Researcher: The target is a type VII secretion target protein from Nocardia: MTGPNGNELQVDTAALQKFATNLRTEATDVTSLGAGAGFNFASGALPGTDFGTVVTSATDTLNNCLQRINERLGTVADNMQNAAGKFELAEAEFADKLKTIGLEVK

The starting design is this minibinder: SRRRRRLDEAIEATEEIKKRSDPPGAKAAQALITLLKITSAFVLDAELGGPAPMPALDPLEKVLESLKKHVGPEMAAAADVALEIVDELRAEQ

A model of the two together, with the target as the first chain:
């Protein structure tokens, strides 16, 4: 949310929440790429070539990396959701402080 | 991002190739689609400030190069999109 709370706090909380939702969708897609023997999908795609051997050699490293990316995407999404909530709380606290000192616009 | 849009376009092109291919060609196209999506996930992690997936860049490159050797020019071009992006990610480390 862009607002007058402070020049450095111009955050669109709805955009943060949407971005967090998109990241969780991406994390789900990443999990699907590496789930179970899913990476084995490619080992038989080009029979009679070296492709299956190359895929098999890469499988563990790629799956470990995809798992770490999935976990990181989830963490970033959680942080964005928490930040959106903190900005909403800060806006409410600011409005309350203005009422306390009588500066709220009437 | 520019990189993820390029990968999305390559995925869409490969999906169309998959639809018009015989069964062996469709399996190869599906393998490439998965590799393009893996590359896109690597780009997303890097864009969010994550450590580059450095241990996986060489294995991914080897898989893409092996696939490229055995497919036609349209799929080879899509594989090259991913290979260029892997090089860019590696250079940014």
């Amino acid at each position: 949310m862009t607002g007058p709370n402070g020049n450095e706090l111009q955050v669109d909380t709805a955009a943060l929440q949407k971005f967090a939702t998109n990241l969780r969708t991406e994390a789900t897609d990443v999990t699907s790429l590496g789930a179970g023997a899913g990476f084995n999908f490619a080992s038989g795609a080009l029979p009679g070539t070296d492709f299956g051997t190359v895929v098999t050699s890469a499988t563990d490293t790629l799956n470990n990396c995809l798992q770490r990316i999935n976990e990181r995407l989830g963490t970033v999404a959680d942080n964005m959701q928490n930040a959106a909530g903190k900005f909403e709380l800060a806006e409410a606290e600011f409005a309350d402080k203005l009422k306390t000192i009588g500066l709220e616009v009437k | 991002s520019r990189r993820r849009r390029r990968l999305d376009e390559a995925i869409e092109a490969t999906e169309e190739i998959k639809k018009r291919s015989d069964p062996p060609g469709a399996k190869a196209a599906q393998a490439l689609i998965t590799l393009l999506k893996i590359t896109s996930a690597f780009v997303l992690d890097a864009e969010l400030g994550g450590p580059a997936p450095m241990p996986a860049l060489d294995p991914l490159e080897k898989v893409l190069e092996s696939l490229k050797k055995h497919v036609g020019p349209e799929m080879a071009a899509a594989a090259d999109v991913a290979l260029e992006i892997v090089d860019e990610l590696r250079a940014e480390q």

How does it sit?

Modeller: Every structure and effect here is a prediction, with no binding measurements behind it. The binder lays its second and third helices along a largely hydrophobic surface. Its Ile38 and Phe42 meet target Leu33, Phe39, Leu62, Leu66 and Ile69, while its Ala31, Val63 and Leu67 surround target Phe51. Binder Arg4 and Asp45 form salt bridges with target Glu26 and Arg72, respectively, and binder Ser66 and His70 hydrogen-bond to target Asp50.

Researcher: Take a binder variant with arginine in place of Ala13 and aspartate in place of Glu47.

Modeller: Predicted binding is improved, and this becomes the incumbent. Neither position touches the target steadily, before or after. Binder Pro51 gains contact with target Arg72 as binder Leu48 loses its backbone hydrogen bond there, which leaves the improvement unexplained.

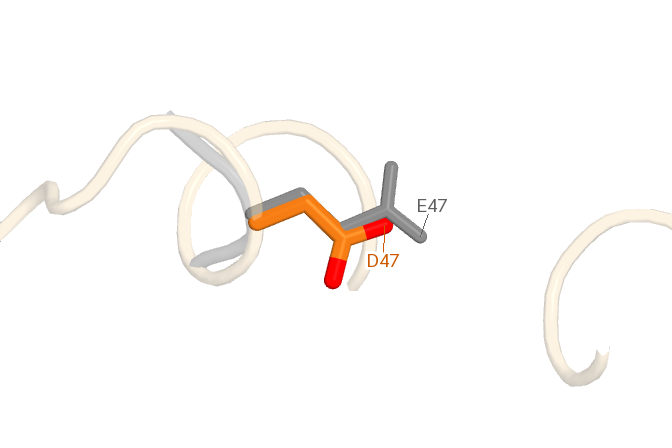
Aspartate in place of Glu47, with old side chains gray, new ones orange and target residues blue, though none is close enough here. In every panel, a dashed line is a polar contact in that particular model; some don't hold up in repeat predictions, and the text doesn't count them.

Researcher: What about phenylalanine in place of Leu44?

Modeller: Predicted binding is unchanged. The second-helix ring keeps leucine's contacts with target Glu26 and Leu73 and adds Leu23, to no evident benefit.

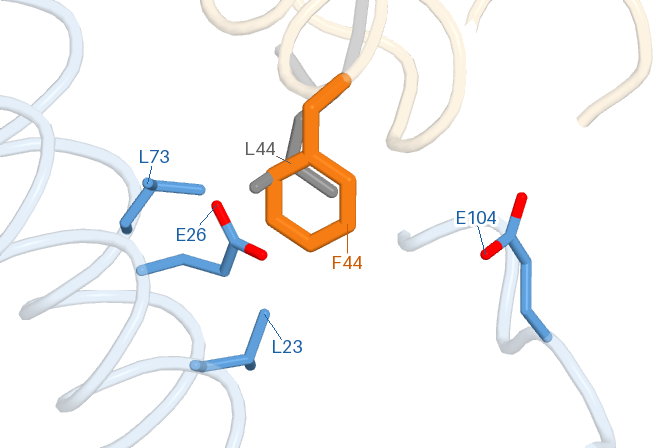
Phenylalanine in place of Leu44, near target Leu23, Glu26 and Leu73.

Researcher: Alanine in place of Lys27?

Modeller: That leaves predicted binding where it was. Both residues touch target Ala45, so lysine's length and charge appear dispensable.

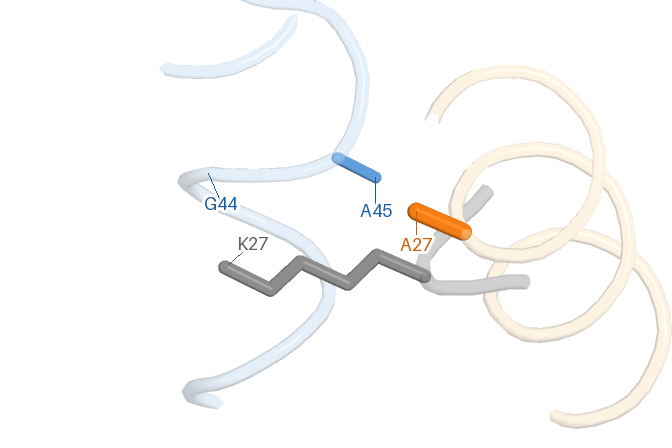
Alanine in place of Lys27, beside target Gly44 and Ala45.

Researcher: Asparagine in place of Ser40, with phenylalanine in place of Leu67?

Modeller: Again, predicted binding holds level. Position 40 makes no lasting contact either way, and the ring on the third helix meets target Leu46 and Phe51 as leucine did.

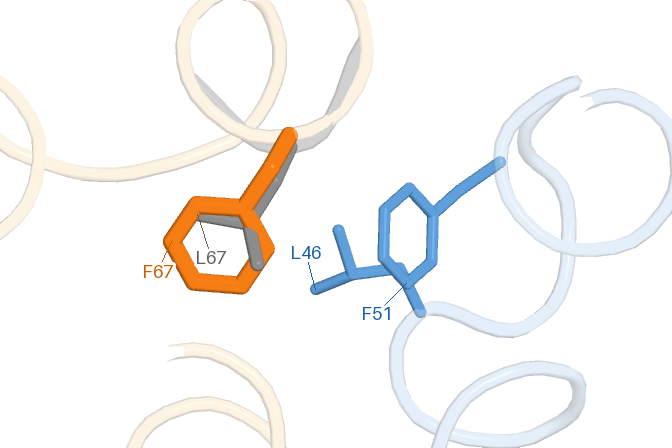
Phenylalanine in place of Leu67, with target Leu46 and Phe51.

Researcher: Glutamate in place of Val71?

Modeller: No change in predicted binding. This loop position now reaches target Leu46, but a leucine offers a carboxylate no polar partner.

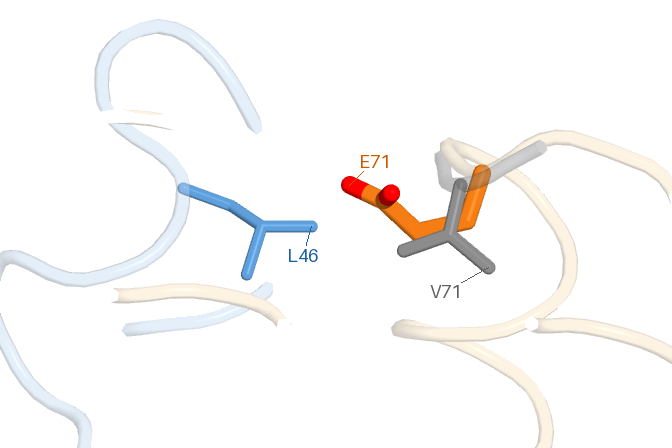
Glutamate in place of Val71, next to target Leu46.

Researcher: Alanine in place of Lys37, plus aspartate in place of Ala41?

Modeller: Predicted binding is reduced. Position 37 loses its contact with target Leu33. Binder Ala41 only grazed target Val30, Leu66 and Ile69; aspartate presses against Val30 and brings negative charge near target Glu26. Repulsion, lost packing or both could be responsible.

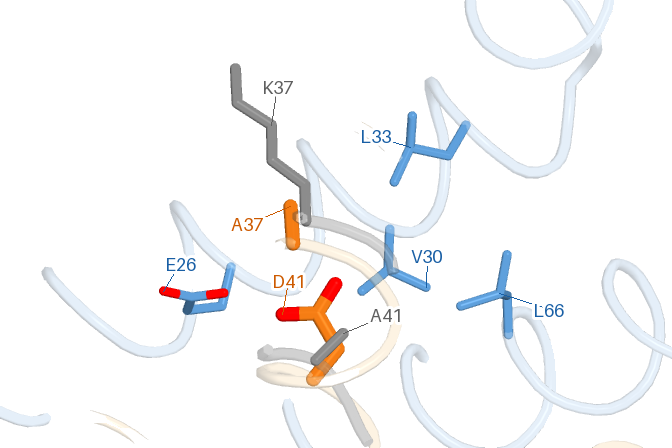
Aspartate in place of Ala41 and alanine in place of Lys37, among target Glu26, Val30, Leu33 and Leu66.

Researcher: Valine in place of Ala31 and valine in place of Ile38?

Modeller: The pair makes no difference to predicted binding. Binder Val31 adds target Phe41 and Ala42 to alanine's contact with Phe51. Binder Val38 keeps target Leu66 and trades Leu33 for Phe39. Binder His70 loses its hydrogen bond to target Asp50, so gains and losses may cancel.

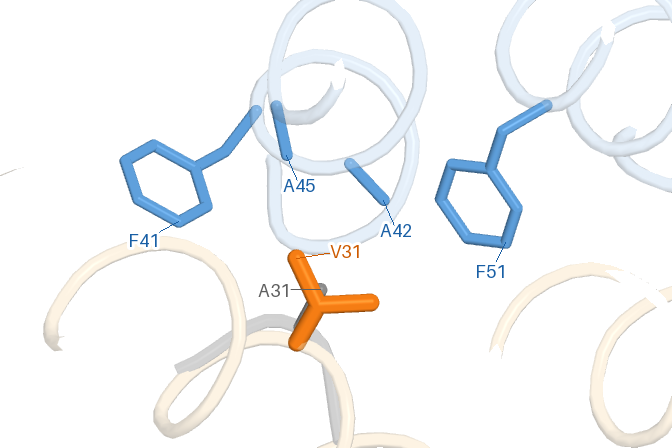
Valine in place of Ala31, facing target Phe41, Ala42 and Phe51.

Researcher: Valine in place of Leu60?

Modeller: Predicted binding stays the same. From the third helix, valine sits more firmly against target Leu62 than leucine did, apparently too small a difference to matter.

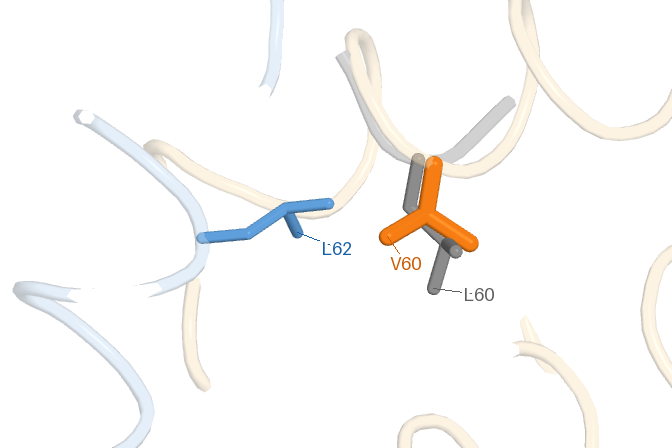
Valine in place of Leu60, beside target Leu62.

Researcher: And leucine in place of Ala31, together with valine in place of Leu60?

Modeller: Predicted binding is greatly reduced. Binder Val60 again meets target Leu62, and it was neutral alone, which points to Leu31, at least in this pairing. The leucine reaches target Phe39 and Ala42 as well as Phe51, but binder Ala28 leaves target Leu46, and binder Ser66 and His70 both lose their hydrogen bonds to target Asp50. Its bulky, forked tip may wedge the surfaces apart.

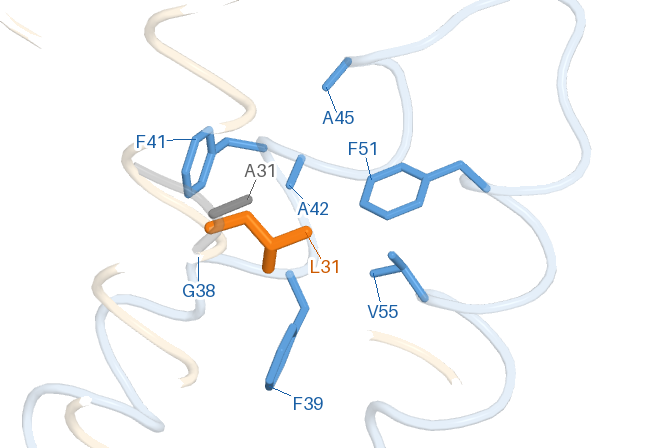
Leucine in place of Ala31, amid target Phe39, Ala42 and Phe51.

Researcher: Phenylalanine in place of Gln30, with glutamate in place of Ala31?

Modeller: Predicted binding is unchanged. Position 30 gives up contact with target Phe41, while the glutamate keeps target Phe51 and adds Ala42 and Ala45. Size alone therefore seems not to govern position 31; a flexible chain may find room where leucine cannot.

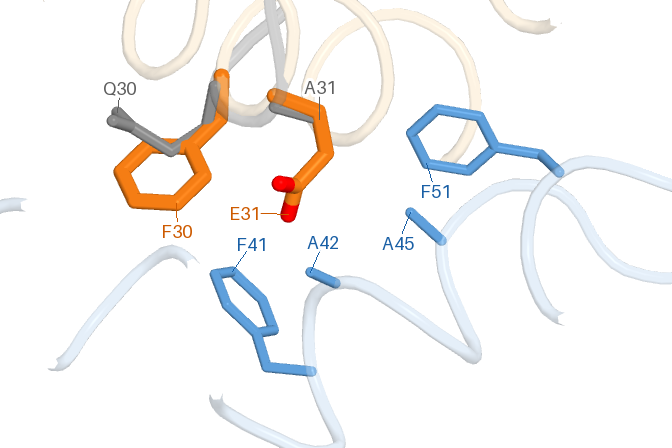
Glutamate in place of Ala31 and phenylalanine in place of Gln30, near target Phe41, Ala42, Ala45 and Phe51.

Researcher: Leucine in place of Thr34?

Modeller: This edit improves predicted binding and is carried forward. Threonine, on the second helix, only brushed target Leu33 and Phe41. Leucine settles against target Leu33, Gly38 and Phe39, plausibly filling the space left by glycine's lack of a side chain.

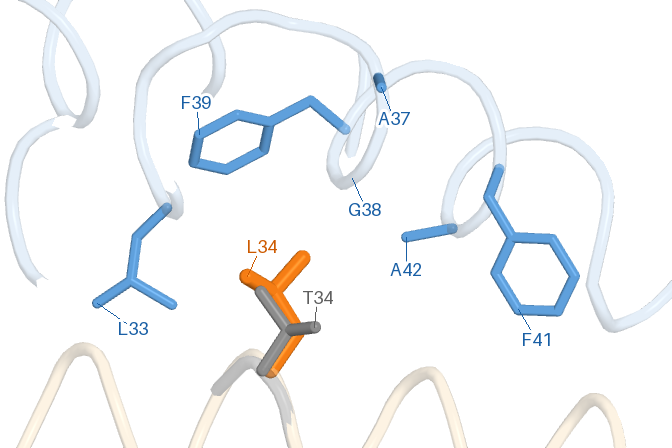
Leucine in place of Thr34, by target Leu33, Gly38 and Phe39.

Researcher: Tyrosine in place of Val63?

Modeller: Predicted binding is reduced. Tyrosine keeps target Val54 and Val55, reaches Phe39 and Leu62, and hydrogen-bonds to the backbone of Val55 and Ala58. However, it loses valine's contact with target Phe51, while binder Phe42 leaves target Cys65 and binder Pro59 leaves target Thr61. The large ring may disrupt a snug fit.

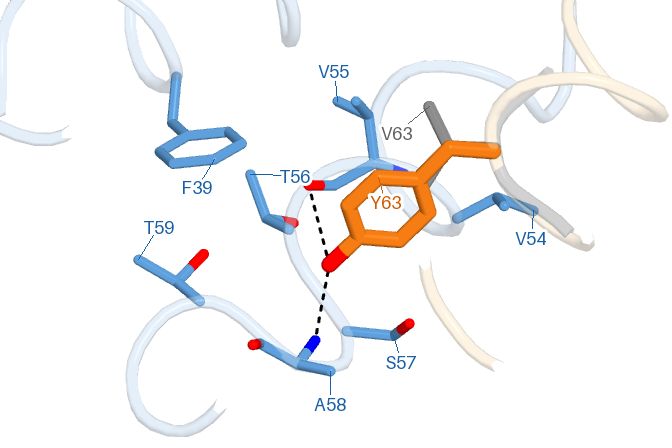
Tyrosine in place of Val63, near target Phe39, Val54, Val55 and Ala58.

Researcher: Phenylalanine in place of Leu34?

Modeller: With improved predicted binding, this takes over as the incumbent. The ring retains target Leu33, Gly38 and Phe39 and extends to Ala42, while binder Leu35 gains target Phe51. A broad, flat side chain seems to cover this patch more fully.

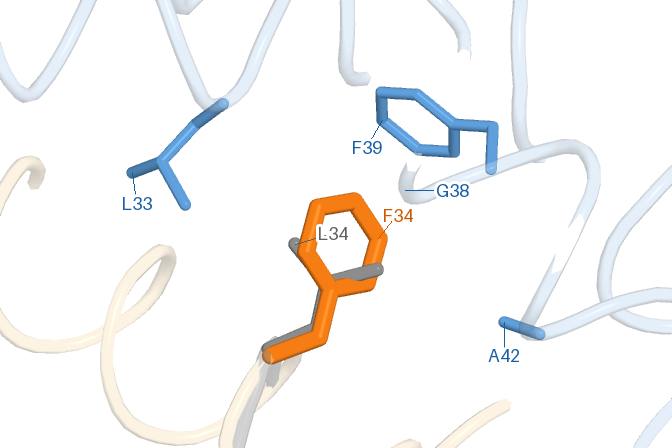
Phenylalanine in place of Leu34, against target Leu33, Gly38, Phe39 and Ala42.

Researcher: Serine in place of Phe34, with glutamate in place of Asp87?

Modeller: The reduction in predicted binding is large. Serine only skims target Leu33 and Phe41, and binder Leu35 loses target Phe51. Position 87, on the fourth helix, has no steady contact either way. Losing the ring is the likely cause, though this variant doesn't separate the edits.

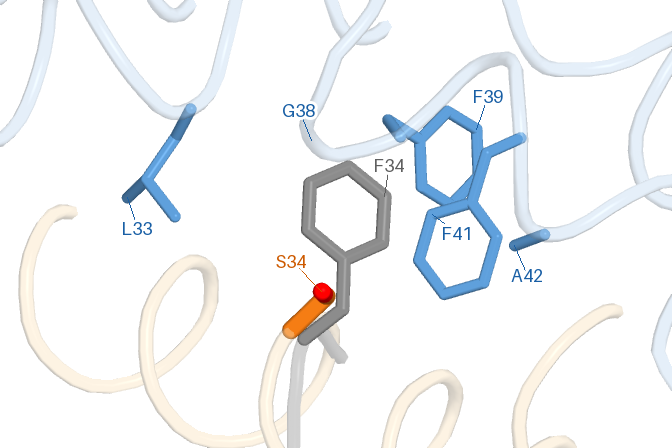
Serine in place of Phe34, near target Leu33, Gly38, Phe39 and Phe41.

Researcher: Tryptophan in place of Ala56?

Modeller: Predicted binding doesn't move. Like alanine, this third-helix tryptophan touches target Cys65, so its bulk finds no new partner.

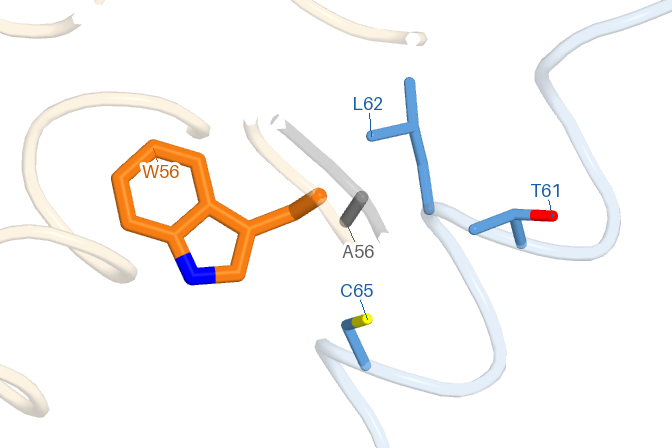
Tryptophan in place of Ala56, near target Thr61, Leu62 and Cys65.

Researcher: Arginine in place of Lys37?

Modeller: Predicted binding is level with the incumbent's. Both long, positive side chains lie against target Leu33, presumably through their hydrocarbon stems.

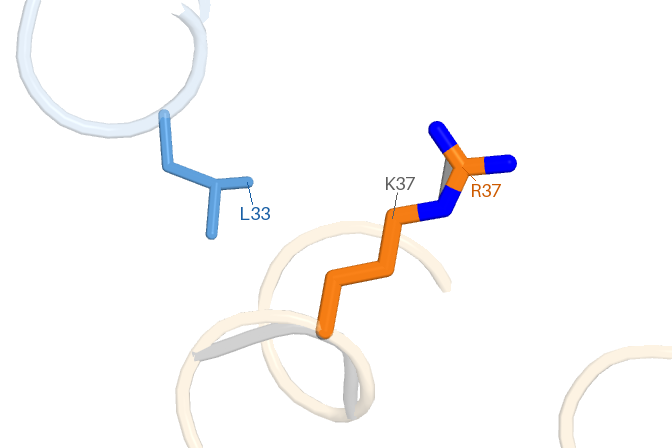
Arginine in place of Lys37, alongside target Leu33.

Researcher: Leucine in place of Lys62?

Modeller: It has no effect on predicted binding. Both only graze target Val54 from the third helix, so the added hydrophobicity has little to work with.

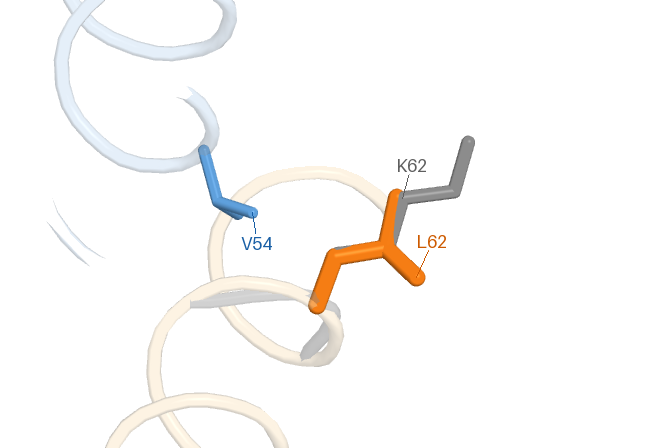
Leucine in place of Lys62, near target Val54.

Researcher: Which design is best overall?

Modeller: The one with arginine in place of Ala13, phenylalanine in place of Thr34 and aspartate in place of Glu47: SRRRRRLDEAIERTEEIKKRSDPPGAKAAQALIFLLKITSAFVLDADLGGPAPMPALDPLEKVLESLKKHVGPEMAAAADVALEIVDELRAEQ

Its predicted binding is greatly improved over the start, and its interface is modelled with confidence.

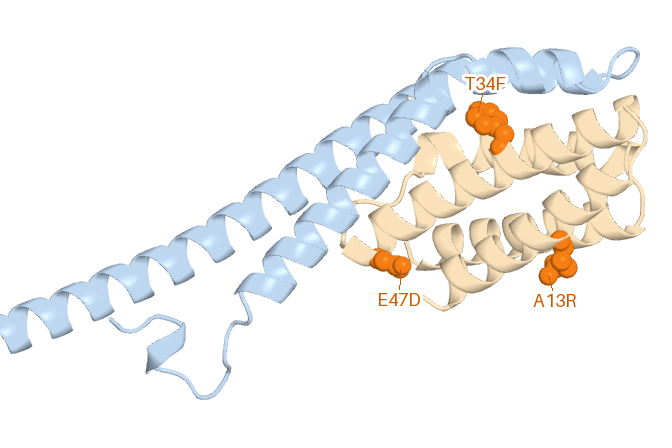
The final complex, target pale blue and binder pale orange, with side chains that differ from the start as orange spheres.

Researcher: What does this target want from a binder?

Modeller: The predictions favor a large hydrophobic residue at binder position 34, phenylalanine over leucine over threonine, covering target Leu33, Gly38, Phe39 and Ala42. Around target Phe51 they favor keeping compact Ala31 and Val63, with leucine or phenylalanine at 67. Binder Ile38, Phe42 and Leu44 continue the hydrophobic strip, and lysine or arginine suits 37. The best design also retains the salt bridges to target Glu26 and Arg72 and the hydrogen bonds to target Asp50, though no edit tests those binder side chains directly.

The predictions disfavor leucine at 31 and tyrosine at 63, despite their new contacts. Judging from paired edits, they also argue against serine at 34, and against shortening 37 while placing an acid at 41, near target Glu26.